Binder mutations along the sheet edge of bacterial TsaE

The surface this binder covered in the models was a stretch of the target's β-strands, together with the neighbouring loops and a small piece of helix. It had a largely hydrophobic middle and a rim of polar and charged side chains. The target was TsaE, a bacterial protein needed to make the tRNA modification threonylcarbamoyladenosine, and the binder was an 81-residue minibinder. All structures and binding outcomes here were predicted by computer, not measured.

Target sequence: MNSKKLISNGPKETEEMGEKLSNFILQLKEPGPCLIFLQGELGTGKTTLTRGFVKGFGFKEMVKSPTYTIVELYSSPSIEIHHFDFYQISHIKELSNIGIEEYLNKKDSISIIEWPEKFMDFLPSPDVHIILNHSTKKDEERLLEVFSKINLNLG

Starting binder: QYEEELYTFDDDVTVEVTRYDQDGSDKVNFVVFVELNNADDPDDPKNFGLIVFQIKKDDPDLEEKKKEKVYKAYLKFKAEQ

Predicted complex (target, then binder):
């Protein structure tokens, strides 16, 4: 049920899966704090999924991975989304310097983290963990494995 | 590469462990998913535990460390019920 293998046939479907995830979170009585890990190699669609997620909350901003800025925020009166990219971070002290704990514990917030791997031992357990992979069969195809404490149907 | 295992510690929970190997990493990723069997509200997030961790690929104690962390995840989940 909460461990599910999905196939995306391109960026549009990956973005739609992100929007579906936002819809399920919007239906929760208390949407945050919520922690989402996106794990996968370059080009598997982590940022594309995040774009759909951010769009599903009604934000109109262009979503790019904050690879060099580490975090981008999307704020409304009812919710704040923290989009992290840990790709360039080498040491745990860099997370302390940005005040990661304050972000992850903020009321009515959702943190979505690209490249969590190196720091998973130091981060809280996620509420949703998504593993994205390239397919060996088709260039546009992506394989997603979704683990969630929230009952989701992204397919 | 994905490999899945089920662990049985008692009749009340299902414990599933997924191993995920990522190219270019010297570590193996593990996802532990714990589900309470026969929950009154099947959609309650408290029915589930989700624990993630890594172990170095060349660790001679990899299997024992994996089993220990899985068991600890199970115990933590049970104590919270």
């Amino acid at each position: 049920m909460n461990s599910k293998k999905l196939i995306s046939n391109g960026p549009k479907e990956t973005e739609e899966m992100g929007e579906k995830l936002s819809n399920f979170i919007l239906q929760l009585k208390e949407p945050g704090p919520c922690l989402i890990f996106l794990q996968g190699e370059l080009g598997t669609g982590k940022t594309t999924l995040t774009r759909g997620f951010v769009k599903g909350f009604g934000f109109k901003e262009m979503v790019k991975s904050p690879t060099y800025t580490i975090v981008e925020l999307y704020s409304s009166p009812s919710i704040e989304i923290h989009h992290f990219d840990f790709y360039q971070i080498s040491h745990i002290k860099e997370l302390s310097n940005i005040g990661i704990e304050e972000y992850l514990n903020k009321k009515d917030s959702i943190s979505i983290i690209e490249w969590p791997e190196k720091f998973m031992d130091f981060l809280p357990s996620p509420d949703v963990h998504i593993i994205l992979n390239h397919s060996t069969k088709k260039d546009e195809e992506r394989l997603l494995e979704v683990f969630s404490k929230i009952n989701l149907n992204l397919g | 590469q994905y490999e899945e295992e089920l662990y049985t510690f008692d009749d009340d929970v299902t414990v599933e462990v997924t191993r995920y190997d990522q190219d270019g990493s010297d570590k193996v990723n593990f996802v532990v998913f714990v589900e309470l069997n026969n929950a009154d509200d099947p959609d309650d997030p408290k029915n589930f535990g989700l624990i993630v961790f890594q172990i170095k690929k060349d660790d001679p104690d990899l299997e024992e460390k994996k089993k220990e962390k899985v068991y600890k995840a199970y115990l933590k989940f049970k104590a919270e019920q």

At the start, L50, V52 and Q54 on the binder's fourth strand lay across a patch that included target F37, M120, P126 and F147. Binder V31, on the third strand, also touched target F147, while binder Y20 and N29 hydrogen bonded to target N133 and Q39, respectively. Each variant was made from the running best, initially this design, and a mutation was kept only where stated.

Compared with the starting design, the binder carrying V31F showed a loss of predicted affinity. The valine had rested against target F147, whereas the phenylalanine variant could not be placed reliably on the target. The ring may have been hard to accommodate in this background, but there were no trustworthy new contacts to check that against.

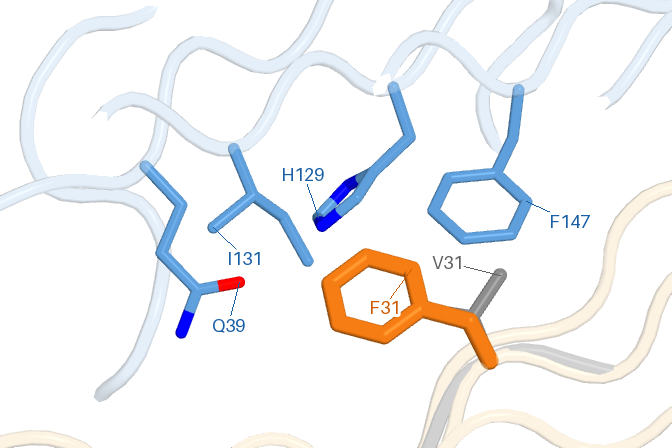
V31F is laid onto the earlier design's pose, with the old side chain in gray, the new one in orange, and target Q39, H129, I131 and F147 in blue. Each close-up shows one of several predicted models, with close polar atoms joined by dashes; the discussion ignores those that don't recur across predictions.

Predicted affinity was compromised by D23L. In its binder loop, the aspartate had made a backbone hydrogen bond to target E41 while holding a negative charge close to that glutamate. Leucine removed the like charge, yet the variant had no dependable binding mode, so the contacts did not explain the loss.

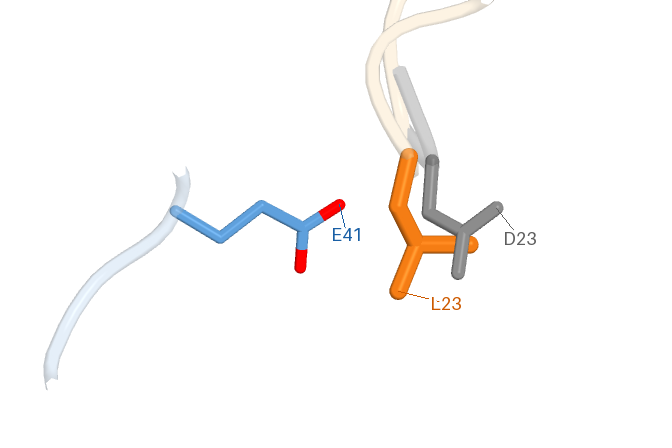
D23L is overlaid on the earlier pose beside target E41.

With V52Y in place, modelled binding fell. The valine had sat among target F37, M120, P126 and H129, and with tyrosine the binder's position became uncertain. A long aromatic side chain with a polar tip was plausibly more than this pocket could hold.

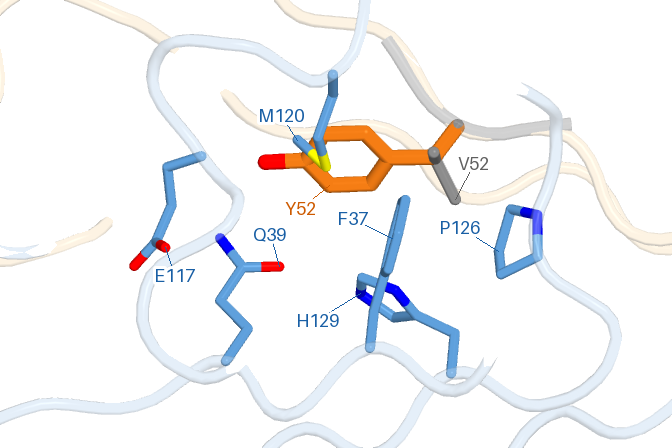
V52Y is superimposed on the earlier pose among target F37, Q39, E117, M120, P126 and H129.

Versus the running best, the V52P variant was predicted to be a far stronger binder. Proline touched the same target residues as valine: F37, M120, P126 and H129. Nearby, binder L50 lost its backbone hydrogen bond to target S125, and binder K76 formed a hydrogen bond with that serine. Proline is compact and restricts the backbone, so the gain may have come from a better local shape in the fourth strand. V52P was carried forward.

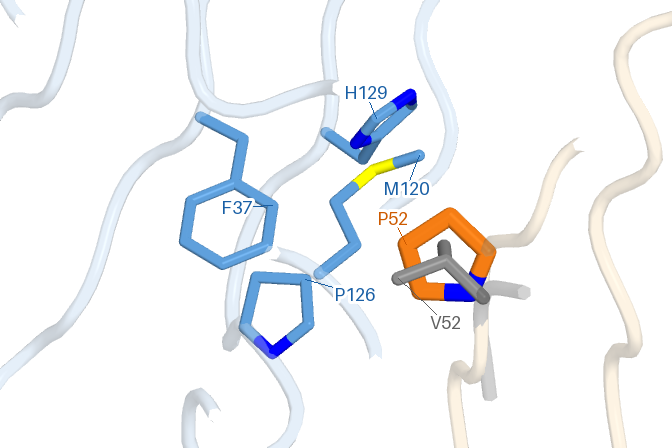
V52P is shown with target F37, M120, P126 and H129.

Relative to this proline-containing design, the binder carrying V31F gained predicted affinity. Where valine had reached only target F147, phenylalanine also covered target H129 and I131, probably burying more of the sheet surface. The same mutation had hurt before V52P, so its value depended on the background, perhaps because proline changed how the binder sat. V31F joined the running best.

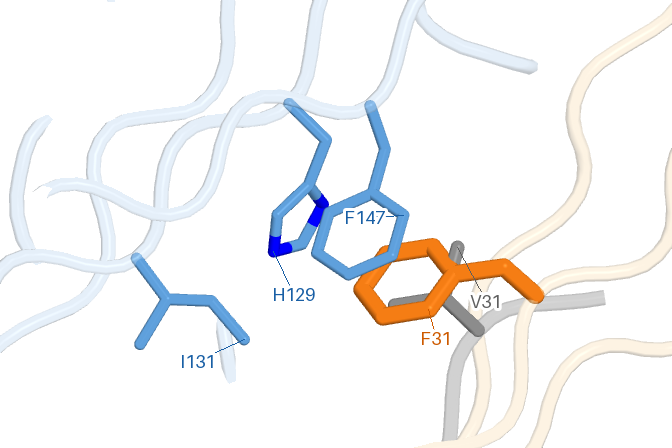
V31F is shown with target H129, I131 and F147.

For N29Y with Q54S, computed affinity was reduced. Binder N29 had hydrogen bonded to target Q39 and touched I131; tyrosine instead leaned on target Q39 and M120 without that bond. Binder Q54 had lain against target E117 and M120, while serine made no lasting contact. Binder P52 also lost touch with target F37, and the salt bridge from binder K69 to target D121 disappeared. Either mutation could have been responsible.

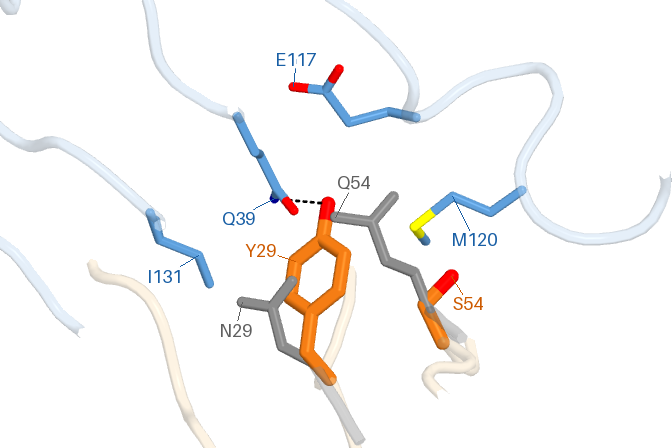
N29Y and Q54S appear with target Q39, E117, M120 and I131.

Once L50S was introduced, predicted binding fell sharply. The leucine had spanned target P126, V128, F147, S148 and K149, and the serine variant yielded no convincing complex. A small polar side chain presumably could not replace the hydrophobic cover that leucine gave this junction of loops and strands.

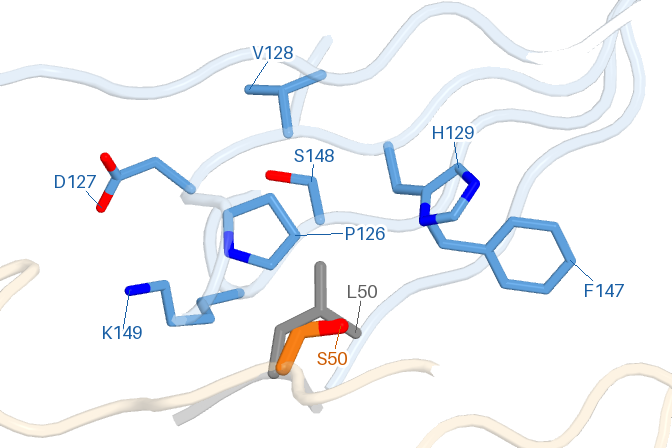
L50S is drawn with target P126 through H129 and F147 through K149.

Against the running best, the variant with D23P and K69R was the stronger binder in the predictions. Binder D23 had no persistent contact by this stage, and proline only grazed target N133. On the binder's helix, arginine kept the salt bridge that lysine had made with target D121. Elsewhere, binder Y2, P45 and F48 gained contacts with target E145, E30 and I150, respectively. A stiffer loop or a better-placed positive charge could have helped, but neither mutation was tested alone. Both were kept.

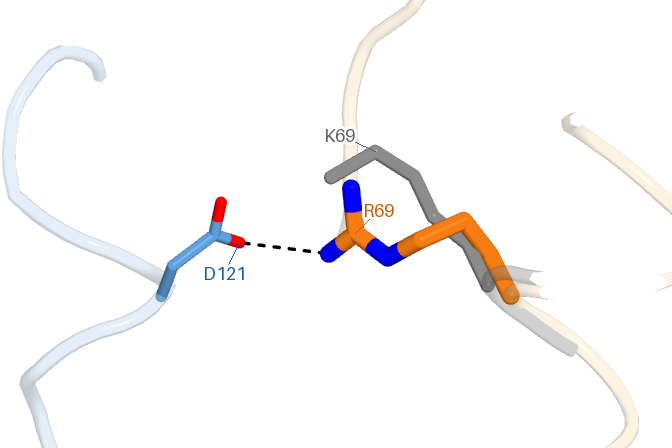
K69R is shown beside target D121.

The pair E4H and R69Y compromised predicted affinity. On the binder's first strand, histidine merely brushed target S3, as glutamate had. Tyrosine at binder position 69 gave up the salt bridge to target D121 with nothing in return, and the recently gained contacts with target E30 and I150 went too. The missing charge pair was the likelier cause, although E4H could not be excluded.

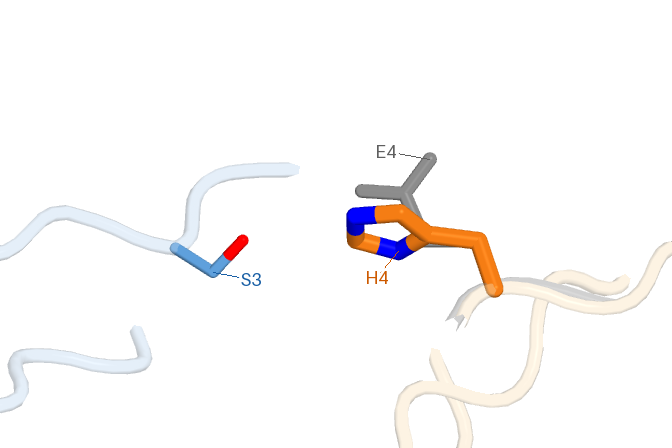
E4H is shown beside target S3.

With F31N in place, computed binding dropped steeply. The phenylalanine had covered target H129, I131 and F147, whereas asparagine only skimmed target I131, L132 and N133, and the binder adopted a different pose. This suggested that hydrophobic packing at position 31 helped hold the binder in register on the sheet.

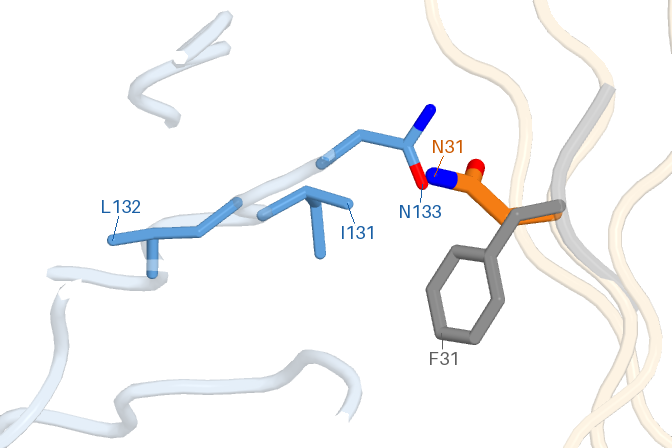
F31N appears with target I131, L132 and N133, with the old binder laid onto the new pose.

Next to the running best, the variant combining Q22S and P52R was expected to be a far weaker binder. Binder Q22 had hydrogen bonded to target Q39 and N133 and touched I131, while P52 had occupied the pocket at target F37 and M120. No reliable placement remained. A long, charged arginine seemed badly suited to that mostly nonpolar pocket, though shortening the glutamine may have added to the damage.

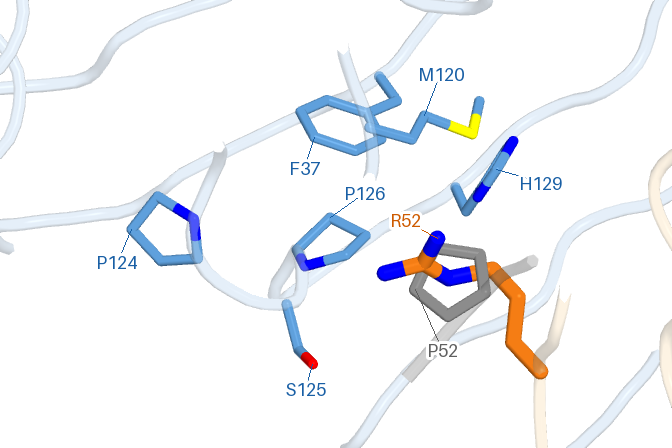
P52R is drawn with target F37, M120, P124, S125, P126 and H129.

In comparison to the running best, the binder carrying F48K showed a gain in modelled affinity. The fourth-strand phenylalanine had rested on target K149 and I150. Lysine still lay against K149 and added a backbone hydrogen bond to it, and binder P45 formed one as well. Target E30 exchanged its contact with binder P45 for a salt bridge with binder K46. Since the new lysine made no salt bridge itself, the benefit probably came from the adjoining loop settling differently. F48K was carried forward.

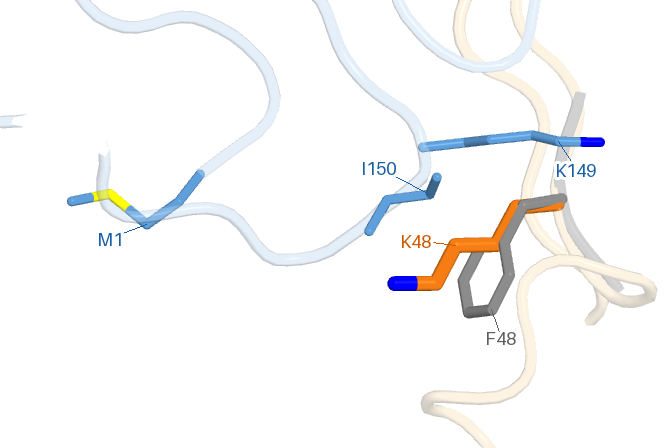
F48K is shown with target M1, K149 and I150.

Predicted affinity was essentially unaltered by D41Q. The aspartate, in a binder loop, had formed a salt bridge with target K29, and glutamine hydrogen bonded to the same lysine. A neutral polar partner apparently served about as well there, and the running best retained D41.

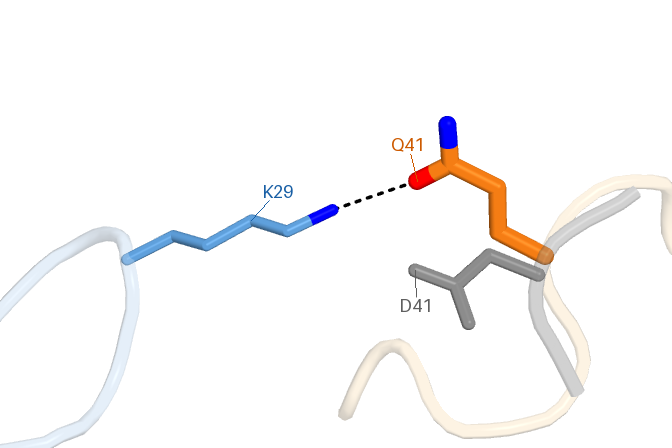
D41Q is shown beside target K29.

When P52L was made, modelled binding fell a long way. Proline had fitted against target F37, M120, P126 and H129, but the leucine variant had no well-defined position on the target. Hydrophobicity alone was evidently insufficient. Taken with valine, tyrosine and arginine, this result pointed to a need for small size, proline's backbone geometry, or both.

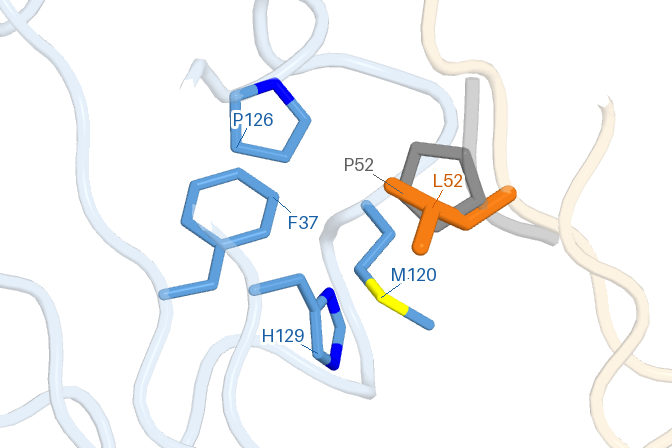
P52L appears among target F37, M120, P126 and H129.

Versus the running best, the D41S and K76Y variant was predicted to bind more weakly. Serine lost the salt bridge to target K29 and, unlike glutamine, kept no steady contact in its place. Binder K76, on the helix, had by now only lightly touched target S125, and tyrosine found no regular partner. Serine may have been too short to reach target K29, but its effect could not be separated from that of K76Y.

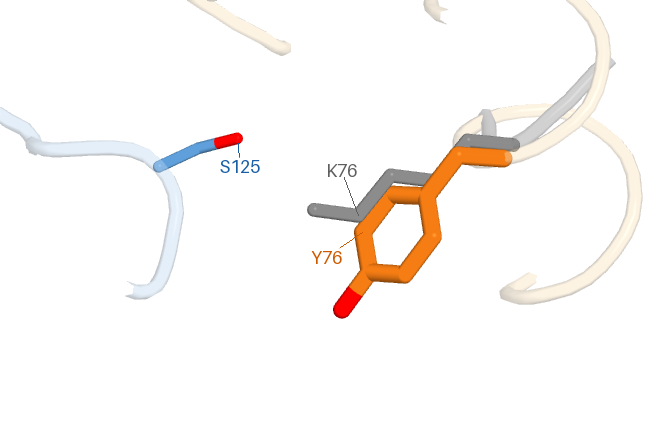
K76Y is shown with target S125.

The binder carrying L50V and I51F lost predicted affinity relative to the running best. Leucine had covered target P126, V128, F147 and S148, while valine offered only a backbone hydrogen bond to target S125. At binder position 51, phenylalanine pressed on S125, which isoleucine had scarcely reached. The backbone bonds from binder P45 and K48 to target K149 were also lost. The result agreed with L50S in suggesting that leucine's reach mattered, although I51F may have contributed.

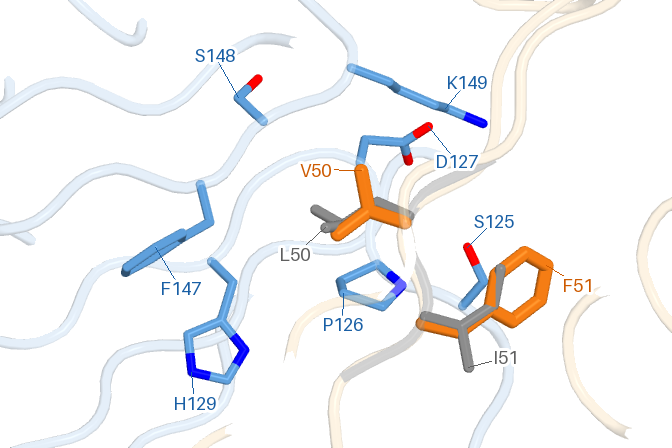
L50V and I51F are drawn with target S125, P126, D127, H129 and F147 through K149.

Computed affinity for Y2E was about unchanged. Near the binder's N terminus, tyrosine had contacted target S3, E145 and F147 and hydrogen bonded to E145. Glutamate bonded to target S3 instead and put a like charge near E145, which also lost its hydrogen bond from binder Y20. These changes looked unfavorable on balance and did not readily explain the tie. Y2 stayed.

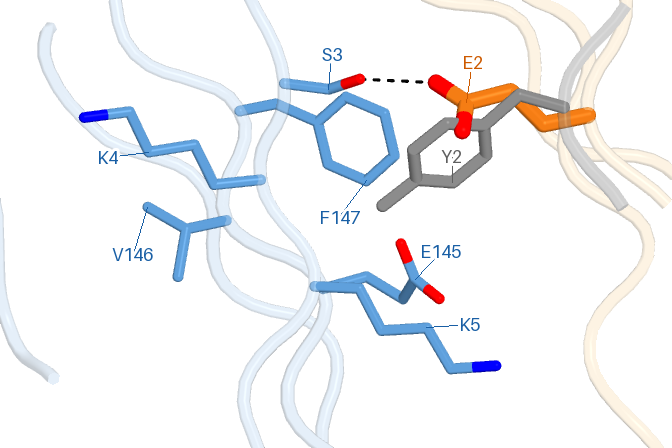
Y2E appears with target S3 through K5 and E145 through F147.

With Y20N in place, predicted binding declined. On the binder's second strand, tyrosine had lain over target I131, E145 and F147 and hydrogen bonded to N133 and E145. Asparagine kept the E145 bond and the F147 contact but no longer reached I131 or N133. Binder P45 also lost its backbone bond to target K149. Tyrosine probably suited this spot because its ring could cover nonpolar surface while its hydroxyl met the polar rim.

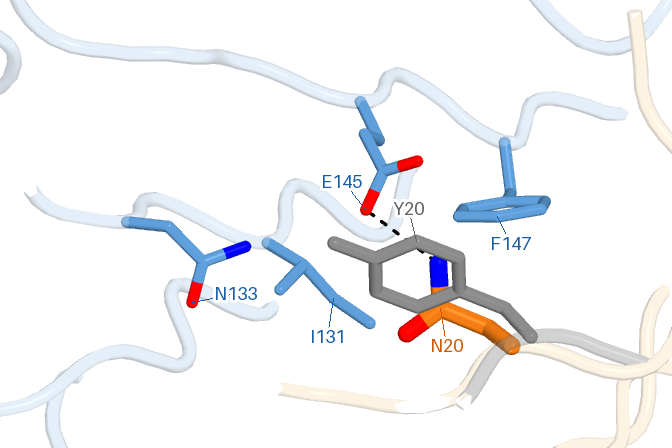
Y20N is shown with target I131, N133, E145 and F147.

The best design overall carried D23P, V31F, F48K, V52P and K69R. It was predicted to bind far better than the starting design, and its interface was modelled with confidence.

Final binder: QYEEELYTFDDDVTVEVTRYDQPGSDKVNFFVFVELNNADDPDDPKNKGLIPFQIKKDDPDLEEKKKERVYKAYLKFKAEQ

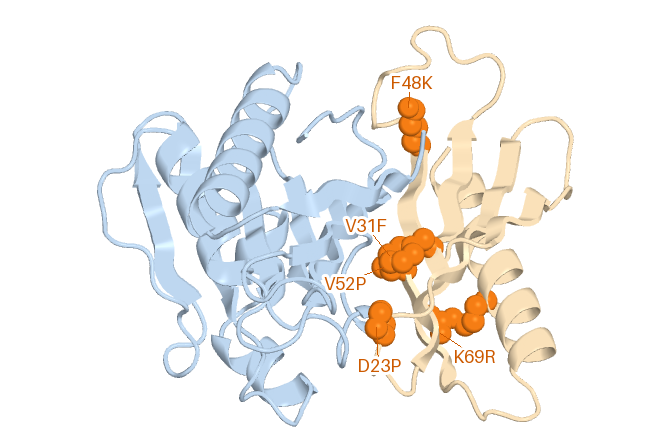
The whole final complex is shown with the target in pale blue, the binder in pale orange, and the side chains that differ from the start as orange spheres.

Taken together, the predictions favored a closely fitted hydrophobic centre built on binder positions 52, 50 and 31. That meant proline at 52 against target F37, M120, P126 and H129, leucine at 50 across target P126, V128 and F147, and, once the proline was present, phenylalanine at 31 over target H129, I131 and F147. Tyrosine at binder position 20 linked this centre to target N133 and E145.

Around the rim, the predictions favored lysine over phenylalanine at binder position 48. Less certainly, because the evidence involved paired mutations, they favored proline at 23, a positive residue at 69 facing target D121, a polar residue at 41 able to reach target K29, and retention of binder Q22, N29 and Q54. Binder position 2 was more forgiving. The changes to avoid, by these predictions, were larger side chains at 52, shorter ones at 50 or 20, and small polar replacements for the hydrophobic residues at 31 and 50.